Nanobody design against a Streptomycetaceae protein kinase domain-containing protein

This site asks a binder to cover a largely helical patch of leucines, alanines and proline while accommodating the glutamate and aspartates beside it. Nonpolar surface favors burial, whereas a carboxylate is costly to take out of water unless it gains a polar partner. The target is a protein kinase domain-containing protein from Streptomycetaceae, and the binder is a nanobody of 123 residues.

Target sequence: MGESAAYEVWHGDFLVGELWDLSVDQPWFLCRFVPGVGWSELSPLFAAQEEARRQHFPEQLIGAIAAVRDLDVELRPVAGGEPIRPWMIYLTEGRASFRY

Starting nanobody: EVQLVESGGGVVQPGGSLRLSCAASGFTLSDVLMYWYRQAAGIERELIAAILKRGTTYYVDSVKGRFTISRDNSENTMYLQMNSLRAEDTGLYYCARPDRDSPDRYSGSGFIWGQGTLVTVSS

Here is the predicted structure of the unmutated complex.
Amino acid sequence: MGESAAYEVWHGDFLVGELWDLSVDQPWFLCRFVPGVGWSELSPLFAAQEEARRQHFPEQLIGAIAAVRDLDVELRPVAGGEPIRPWMIYLTEGRASFRY
Amino acid sequence: EVQLVESGGGVVQPGGSLRLSCAASGFTLSDVLMYWYRQAAGIERELIAAILKRGTTYYVDSVKGRFTISRDNSENTMYLQMNSLRAEDTGLYYCARPDRDSPDRYSGSGFIWGQGTLVTVSS
């Protein structure tokens, strides 16, 4: 297990959570997600996006993707370096994936 | 003091329309993302719509195309226009905003809620 998170997920000034145990399954980065104090406010939108993914993106459910993208979350590397704005990010209980 | 007050609920026939209001005080409505929820008897509250800070809207499938969320920043009020109402839309309608001081990271109890406004769709 890593001794610290790889990234913090931020929505404006609020920590959404931390990304741990980063691995690659191109084009995705796969992570363990640890919720922060900002998670509960956004979790309904991420849950809706996960449901769209679970159902293989029916047209009536893809609105959640646009909503999550509009949040414009920022990944801040804990070790330092430039923040990332992922093209897509999925957050669920315990797991995350993102791509840029 | 942050408060949300819903109004506009009532009794309407199937196929009818209602406009719900959510008057906000103690904060600027456009600075936070806002949600509409509803609760039918014996069921958990369910998310039905959201409006993000930048104005992007989201609707669950069951209301998409029938309901429209909007806000009037000059009145600090959010609206839910409900058209083509069905019996299944009957329930208590709540507006909600995130409560960033909540200790609960995983549930709707991390929100500040209004008192709710009752919508009844019946013949």

Residues are numbered sequentially along each chain, without an antibody numbering scheme. All structures and binding effects described here are predicted by computation, and none is measured in a laboratory.

In the starting model, the binder's CDR1 places L33 and Y35 on the target helix carrying E41, L42, P44 and L45. CDR2 lies mainly along target G63 to D72, and CDR3 reaches target F14, S40, E41 and P44. Each trial applies several changes to the running best, which at first is the starting nanobody.

Trial 1 is T56L/R100Y/R105I/Y106I. The variant shows much poorer predicted binding. In the running best, binder T56 hydrogen-bonds to target D70, binder R100 rests on target F14, and binder R105 pairs its backbone with that of target S40. Leucine cannot keep the bond to D70, and removing both arginines may weaken attraction to an acidic target. The variant has no reliable pose in which to check either idea, and it is set aside.

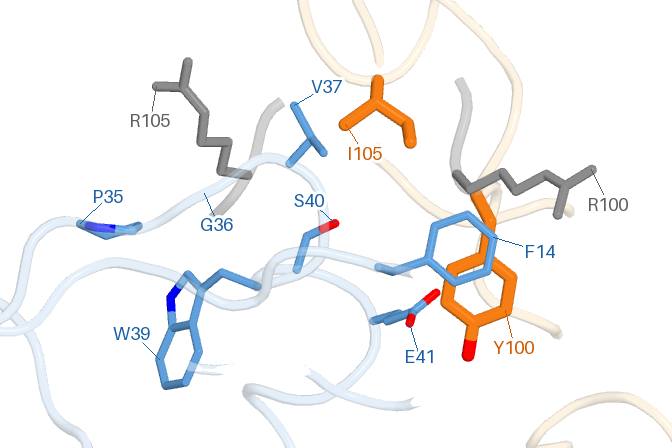
Binder changes R100Y/R105I are laid onto the earlier pose, with old side chains in gray, new ones in orange, and target residues including F14, S40 and E41 in blue. The close-ups each come from a single predicted structure, whose polar contacts are dashed; only those that persist from model to model count as bonds in the text.

Trial 2 is L33V/R105Y. Assessed against the target, the variant is predicted to bind far less strongly than the running best. Binder L33 lies against target L42, and valine has a shorter reach. Tyrosine could in principle keep the backbone bond from binder R105 to target S40, so the old contacts do not readily explain so large a loss. The new complex cannot be placed with confidence.

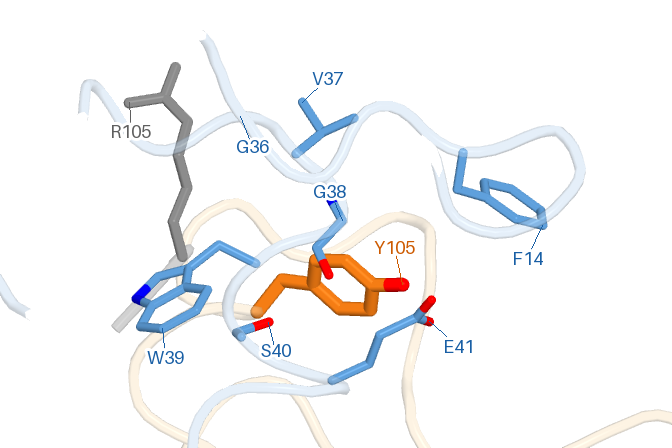
R105Y is overlaid on the earlier pose beside target V37, W39, S40 and E41.

Trial 3 is R100F/R105T. It seems from the prediction that this variant binds much less strongly than the running best. A phenylalanine might be expected to suit target F14, the neighbor of binder R100, but no dependable pose emerges. Both changes remove positive charge from CDR3 near target E41, and the branched threonine may also alter the loop's shape.

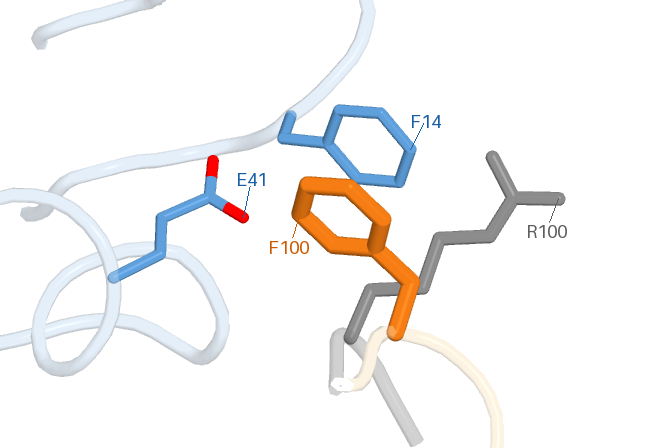
R100F is shown on the earlier pose with target F14 and E41.

Trial 4 is L33T/Y35R/R100I/Y106G. Placed in the running best, these changes seem strongly unfavorable to predicted binding. Binder Y35 covers target P44 and L45 while hydrogen-bonding to the backbone of target E41. Arginine would bring a flexible, charged group onto that nonpolar surface. This is a plausible cost, but the binder's contacts with target L42 and F14 are also at stake, and the variant's placement is uncertain.

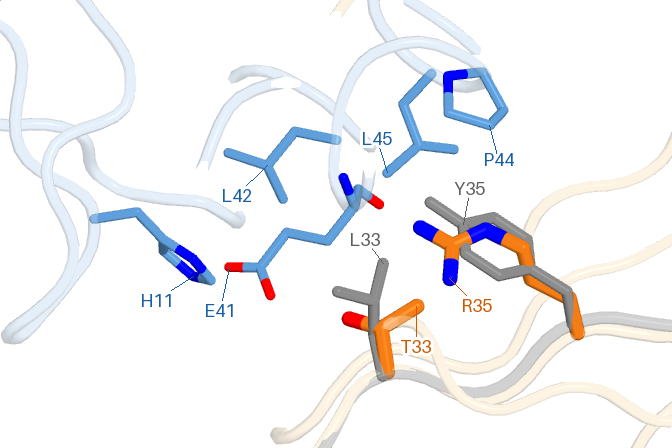
Y35R/L33T is laid onto the earlier pose near target E41, L42, P44 and L45.

Trial 5 is T56K/P98A. The variant shows much better predicted binding and becomes the running best. Binder K56 gives up threonine's hydrogen bond to target D70 and lies along both A66 and D70. In CDR3, A98 touches target S40 and E41, where proline touched only E41. Elsewhere, binder L33 gains packing and a backbone hydrogen bond with target E41, and binder K53 meets target H11. Removing the proline ring may let the loops settle more closely, though this trial cannot divide the credit between the changes.

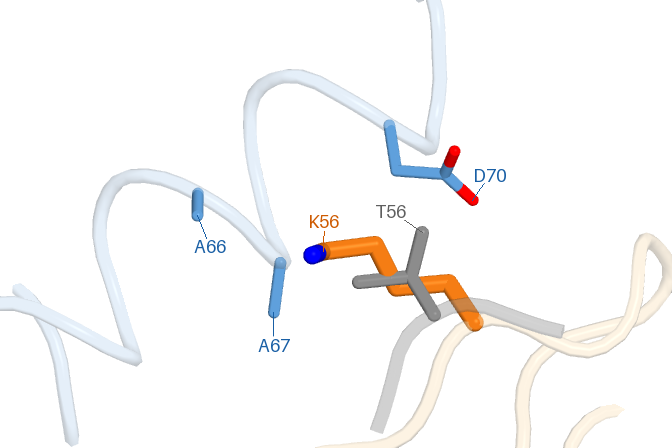
T56K is shown with target A66, A67 and D70.

Trial 6 is Y35I/L52V. When binding is computed, the variant falls far below the new running best. Binder L52 sits among target L45, A67, D70 and L71, and binder Y35 also covers L45. Both replacements are smaller and branch close to the backbone, and isoleucine has no hydroxyl to offer the backbone of target E41. They may leave the nonpolar patch poorly filled, although no trustworthy pose confirms this.

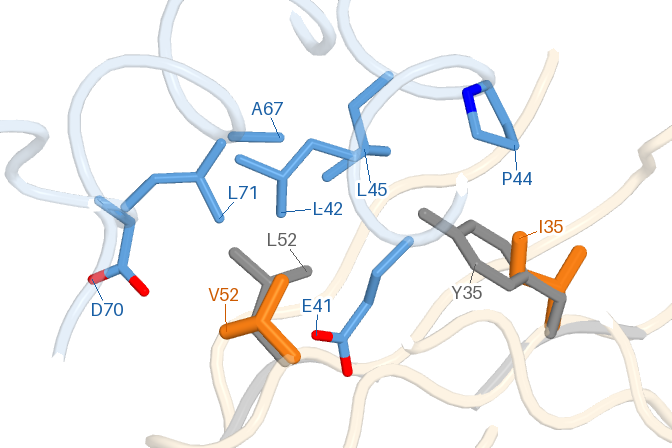
L52V/Y35I is overlaid on the earlier pose against target E41, P44, L45, A67 and L71.

Trial 7 is R54S/A98P. This variant seems, by prediction, to bind far more weakly than the running best. Binder R54 forms salt bridges with target D70 and D72 and hydrogen-bonds to the D70 backbone, an arrangement that a short, neutral serine cannot reproduce. The returning proline also restricts the binder's backbone beside target S40 and E41. Either could matter, and the variant has no well-defined pose.

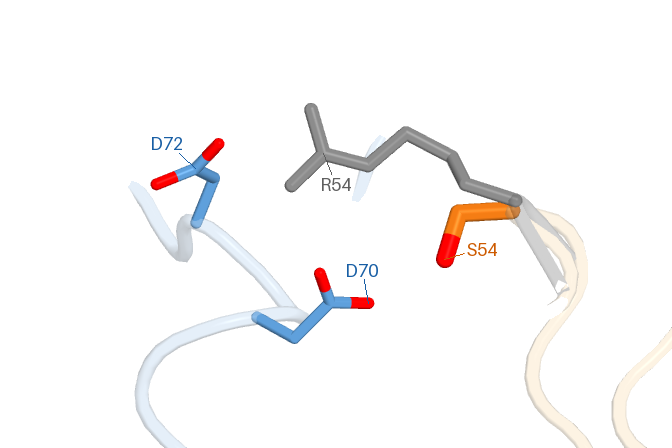
R54S is placed on the earlier pose next to target D70 and D72.

Trial 8 is Y58L/S107V. In the running best, this pair appears highly unfavorable to modelled binding. The ring of binder Y58 spreads across target L45, A48, G63, A64 and A67, whereas binder S107 only grazes target W39. A shallow surface rich in alanine and glycine probably suits a broad ring better than a leucine. That inference rests on the old contacts, since the new ones cannot be assigned.

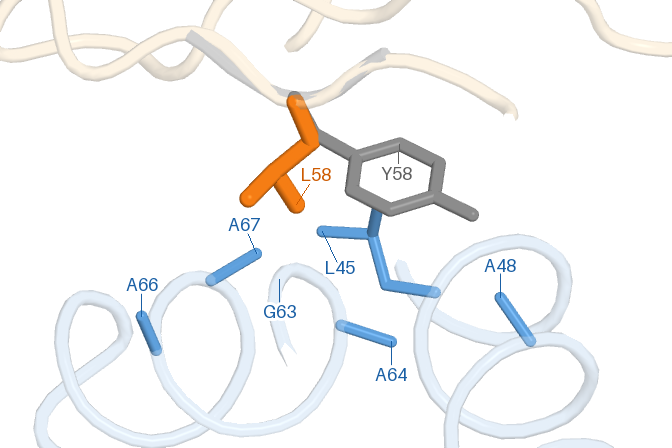
Y58L is laid onto the earlier pose over target L45, A48, G63, A64 and A67.

Trial 9 is L33R/S107T. The variant shows far poorer computed binding. Binder L33 fits against target E41, L42 and L71. Although the glutamate offers an opposite charge, arginine would have to fit its long, polar side chain beside the target's leucines. That seems a likelier difficulty than the modest change at peripheral binder position 107, but the model gives no firm placement.

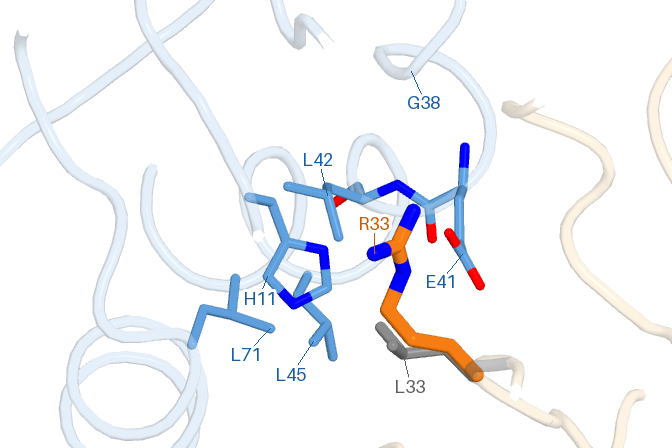
L33R is shown on the earlier pose among target H11, E41, L42 and L71.

Trial 10 is R105L/S109T. Assessed for binding, the variant is predicted to be much weaker than the running best. Binder R105 touches target V37 and shares a backbone hydrogen bond with target S40, which binder S109 brushes. Neither replacement keeps a stable contact, and the nanobody moves on the target. The salt bridge from binder R54 to target D70 is lost, as is the packing of binder A98 and Y106 against target S40 and G36, respectively. Changes in CDR3 can thus be felt as far away as CDR2.

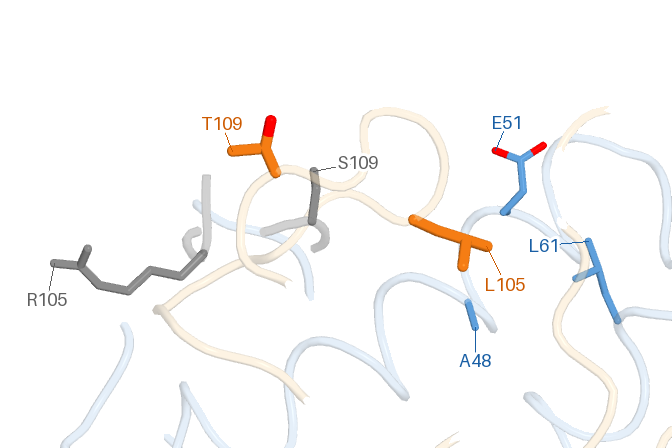
R105L/S109T is shown with the old binder laid onto the new pose, alongside target A48, E51 and L61.

Trial 11 is R100F/F111S. It seems that the modelled variant binds much less strongly than the running best. Binder R100 lies against target F14 and forms a salt bridge with target E41, while binder F111 covers target S40 and P44. Neither new residue holds on to the target, plausibly because one lacks the charge and the other the bulk. The nanobody shifts, separating binder L52 from target L45 and A67, and binder K53 from target H11.

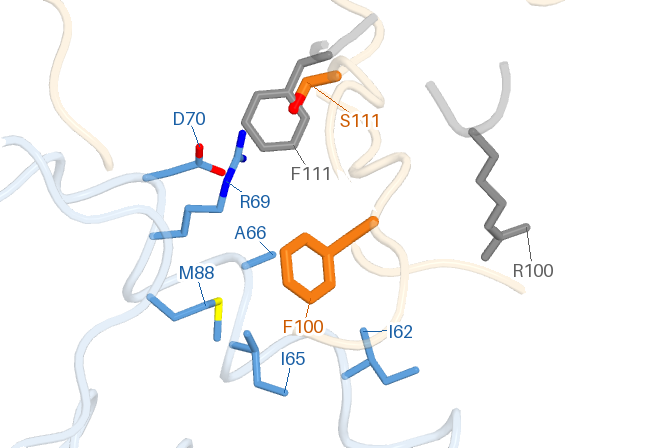
R100F/F111S is shown with the old binder overlaid on the new pose, near target I62, I65, A66, R69 and D70.

Trial 12 is Y35V/Y58R. These changes seem very unfavorable to the predicted binding of the running best. They remove both binder rings that meet target L45. Valine cannot replace the hydrogen bond to the backbone of target E41, and arginine is probably a poor match for the target's alanines. No credible pose is available to separate these effects.

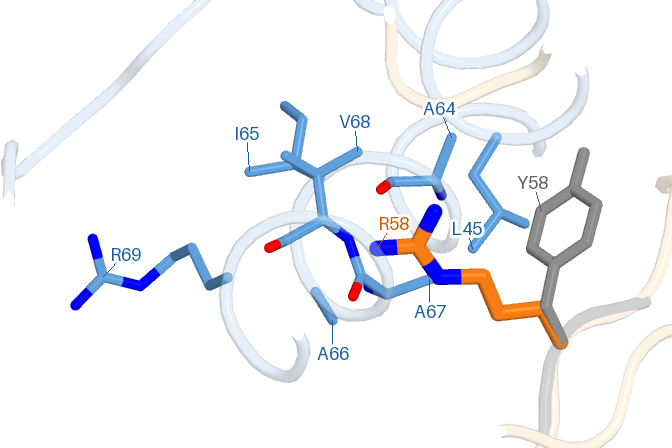
Y58R is laid onto the earlier pose near target L45, A64, A66 and A67.

Trial 13 is L33Y/L52M. The variant shows much poorer binding in the prediction. Binder Y33 keeps the backbone bond to target E41 and the contacts with L42 and L71, and it adds packing and a hydrogen bond with target H11. Binder M52, however, retains only target L45, letting go of A67, D70 and L71. Binder K53 leaves target H11, and binder R54 loses its salt bridges to target D70 and D72, although binder K56 picks one up with D70. The new polar contacts apparently fail to repay the disturbance of CDR2.

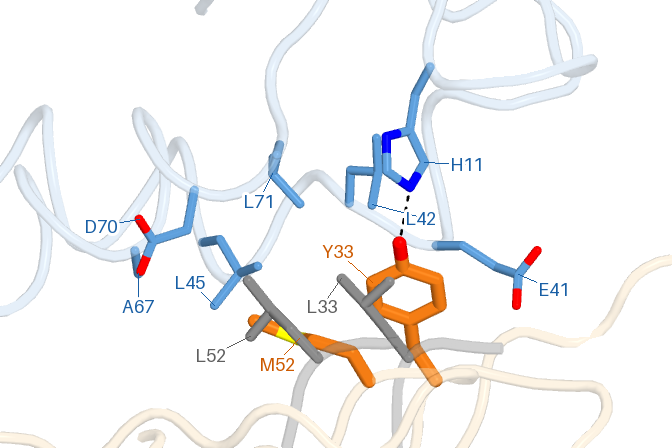
L33Y/L52M is shown with target H11, E41, L45, D70 and L71.

Trial 14 is L33I/K53R/K56T/G108Q. The variant is computed to bind about as strongly as the running best, which stays in place. Binder I33 keeps its hold on target E41 but loses L42 and L71. Binder R53 forms a salt bridge with target E41 in place of lysine's contact with H11, and binder T56 restores its hydrogen bond to target D70. Binder Q108 loses glycine's backbone bond to target S43, and binder R54 touches target D70 without its former bonds to it. Gains and losses seem to cancel, and lysine at binder position 56 is dispensable in this combination.

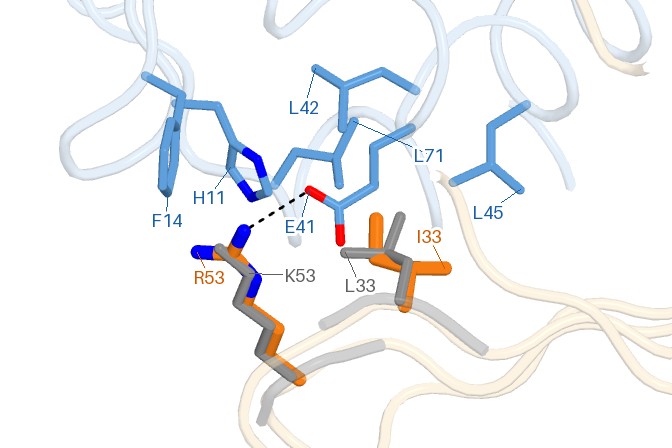
L33I/K53R is shown beside target H11, F14, E41 and L42.

Trial 15 is L29I/R54K/R100P/S109R. The prediction suggests that this variant binds far less strongly than the running best. Binder K54 keeps the positive charge but loses target D70 and D72, perhaps because lysine lacks arginine's reach and broad hydrogen-bonding group. Binder P100 loses target F14 and E41. Binder position 29 stays off the target, and position 109 still only skims it. A new salt bridge from binder K56 to target D70 appears insufficient, with packing against target P35, L45 and A66 also reduced.

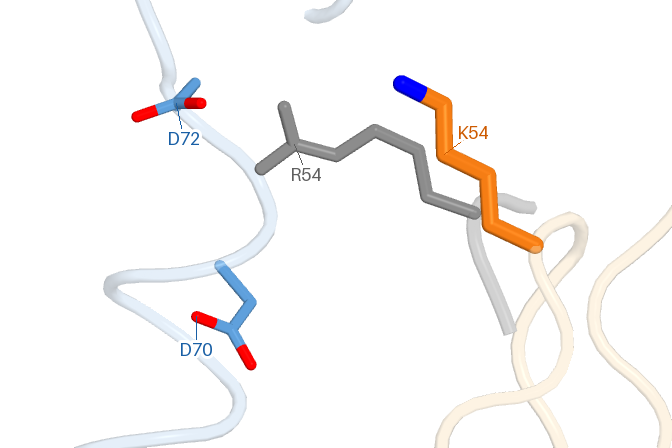
R54K is shown with target D70 and D72.

Trial 16 is V32T/A50I/R105Y/Y106F. Introduced into the running best, the set seems strongly unfavorable to computed binding. Binder V32 and A50 make only glancing contact with target E41 and L45, respectively, while binder R105 and Y106 lie along the target stretch from P35 to S40. Isoleucine might crowd the binder's own face, and another CDR3 arginine replacement removes charge. Without a reliable pose, the cause stays open.

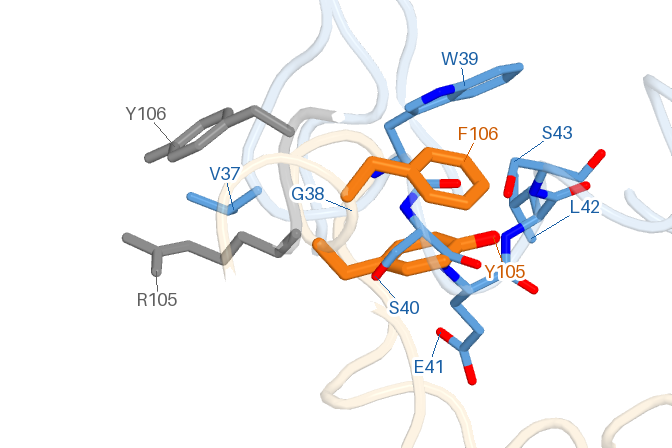
Y106F/R105Y is overlaid on the earlier pose along target V37 to S43.

Trial 17 is K56Y/Y106N. The variant shows far poorer modelled binding. Tyrosine puts a large neutral ring where binder K56 runs along target A66 and D70, and asparagine removes the ring that covers target P35, G36 and V37. The variant cannot be positioned with confidence, and the old contacts do not reveal which change costs more.

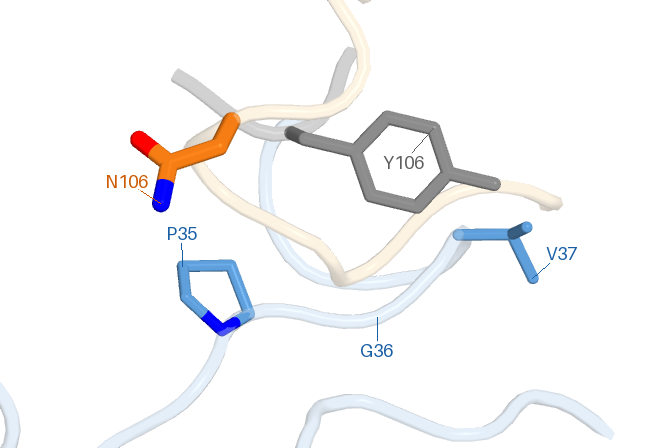
Y106N is placed on the earlier pose by target P35, G36 and V37.

Trial 18 is L33V/K53R/K56H/Y106G. Assessed against the target, the variant is predicted to bind more strongly than the running best, and all four changes are carried forward. Binder V33 keeps its packing and backbone bond with target E41 while giving up L42 and L71, and binder R53 stays against target H11. Binder H56 adds target A67 to the contacts with A66 and D70, so its compact ring may fit this helix well. Binder G106 makes no lasting contact, and binder A98, R105 and G108 lose contacts with target S40, V37 and S43, respectively. The contacts therefore explain the gain only in part. L33V and Y106G also occur in the much poorer variants of trials 2 and 4, a reminder that a group's outcome need not apply to each member.

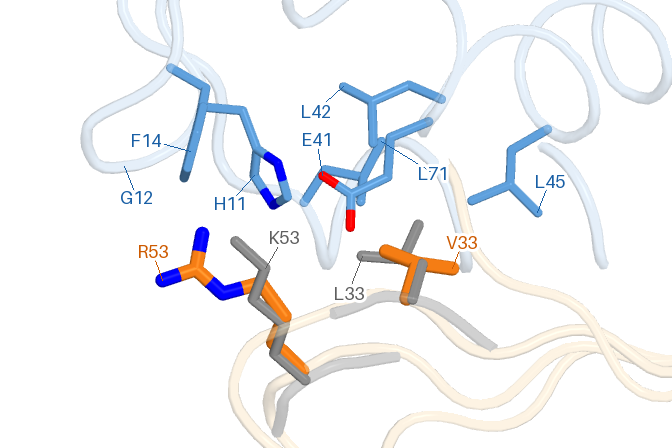
L33V/K53R is shown among target H11, F14, E41, L42 and L71.

Trial 19 is Y35T/P103G. It seems from the model that this variant binds much less strongly than the new running best. Threonine keeps a hydroxyl but is probably too short to reach the backbone of target E41 while covering P44 and L45. Binder P103 hardly meets target V37, though glycine there could loosen CDR3. The variant's pose is unresolved, and the changes are dropped.

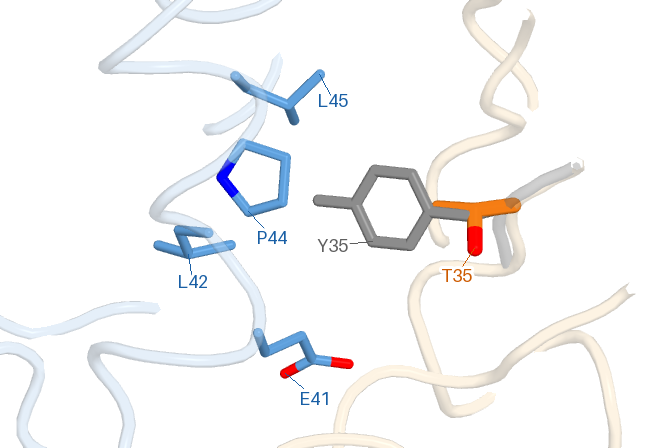
Y35T is laid onto the earlier pose with target E41, L42, P44 and L45.

The best design overall comes from trial 18 and differs from the start by L33V/K53R/T56H/P98A/Y106G. Its predicted binding is far better than that of the starting nanobody, and its interface is modelled with confidence.

Final nanobody: EVQLVESGGGVVQPGGSLRLSCAASGFTLSDVVMYWYRQAAGIERELIAAILRRGHTYYVDSVKGRFTISRDNSENTMYLQMNSLRAEDTGLYYCARADRDSPDRGSGSGFIWGQGTLVTVSS

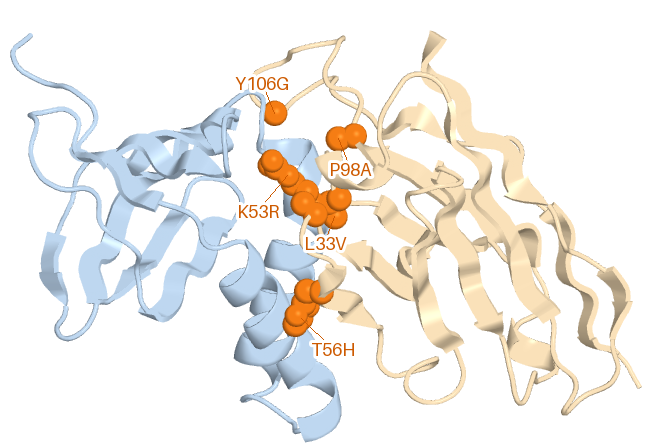
The whole final complex is shown with the target in pale blue, the binder in pale orange, and the side chains that differ from the start as orange spheres.

The predictions favor a binder that covers the nonpolar patch around target L45 with Y35, L52 and Y58, supported by binder F111 on target P44. Around that center they favor arginines: binder R54 paired with target D70, binder R100 against target F14 and E41, and R105 retained in CDR3 for reasons the contacts leave unclear. Every variant that replaces one of these binder residues has much poorer predicted binding, although none is changed alone.

There is more freedom nearby. The favored designs have leucine, isoleucine or valine at binder position 33, with its backbone bonded to target E41, along with lysine or arginine at 53 and alanine at 98. Threonine, lysine and histidine can each serve at binder position 56, and the ring at 106 can be spared in the final combination. The predictions argue against shrinking the central side chains, putting arginine on the nonpolar patch, or stripping positive charge from the loops that face the target's acidic residues.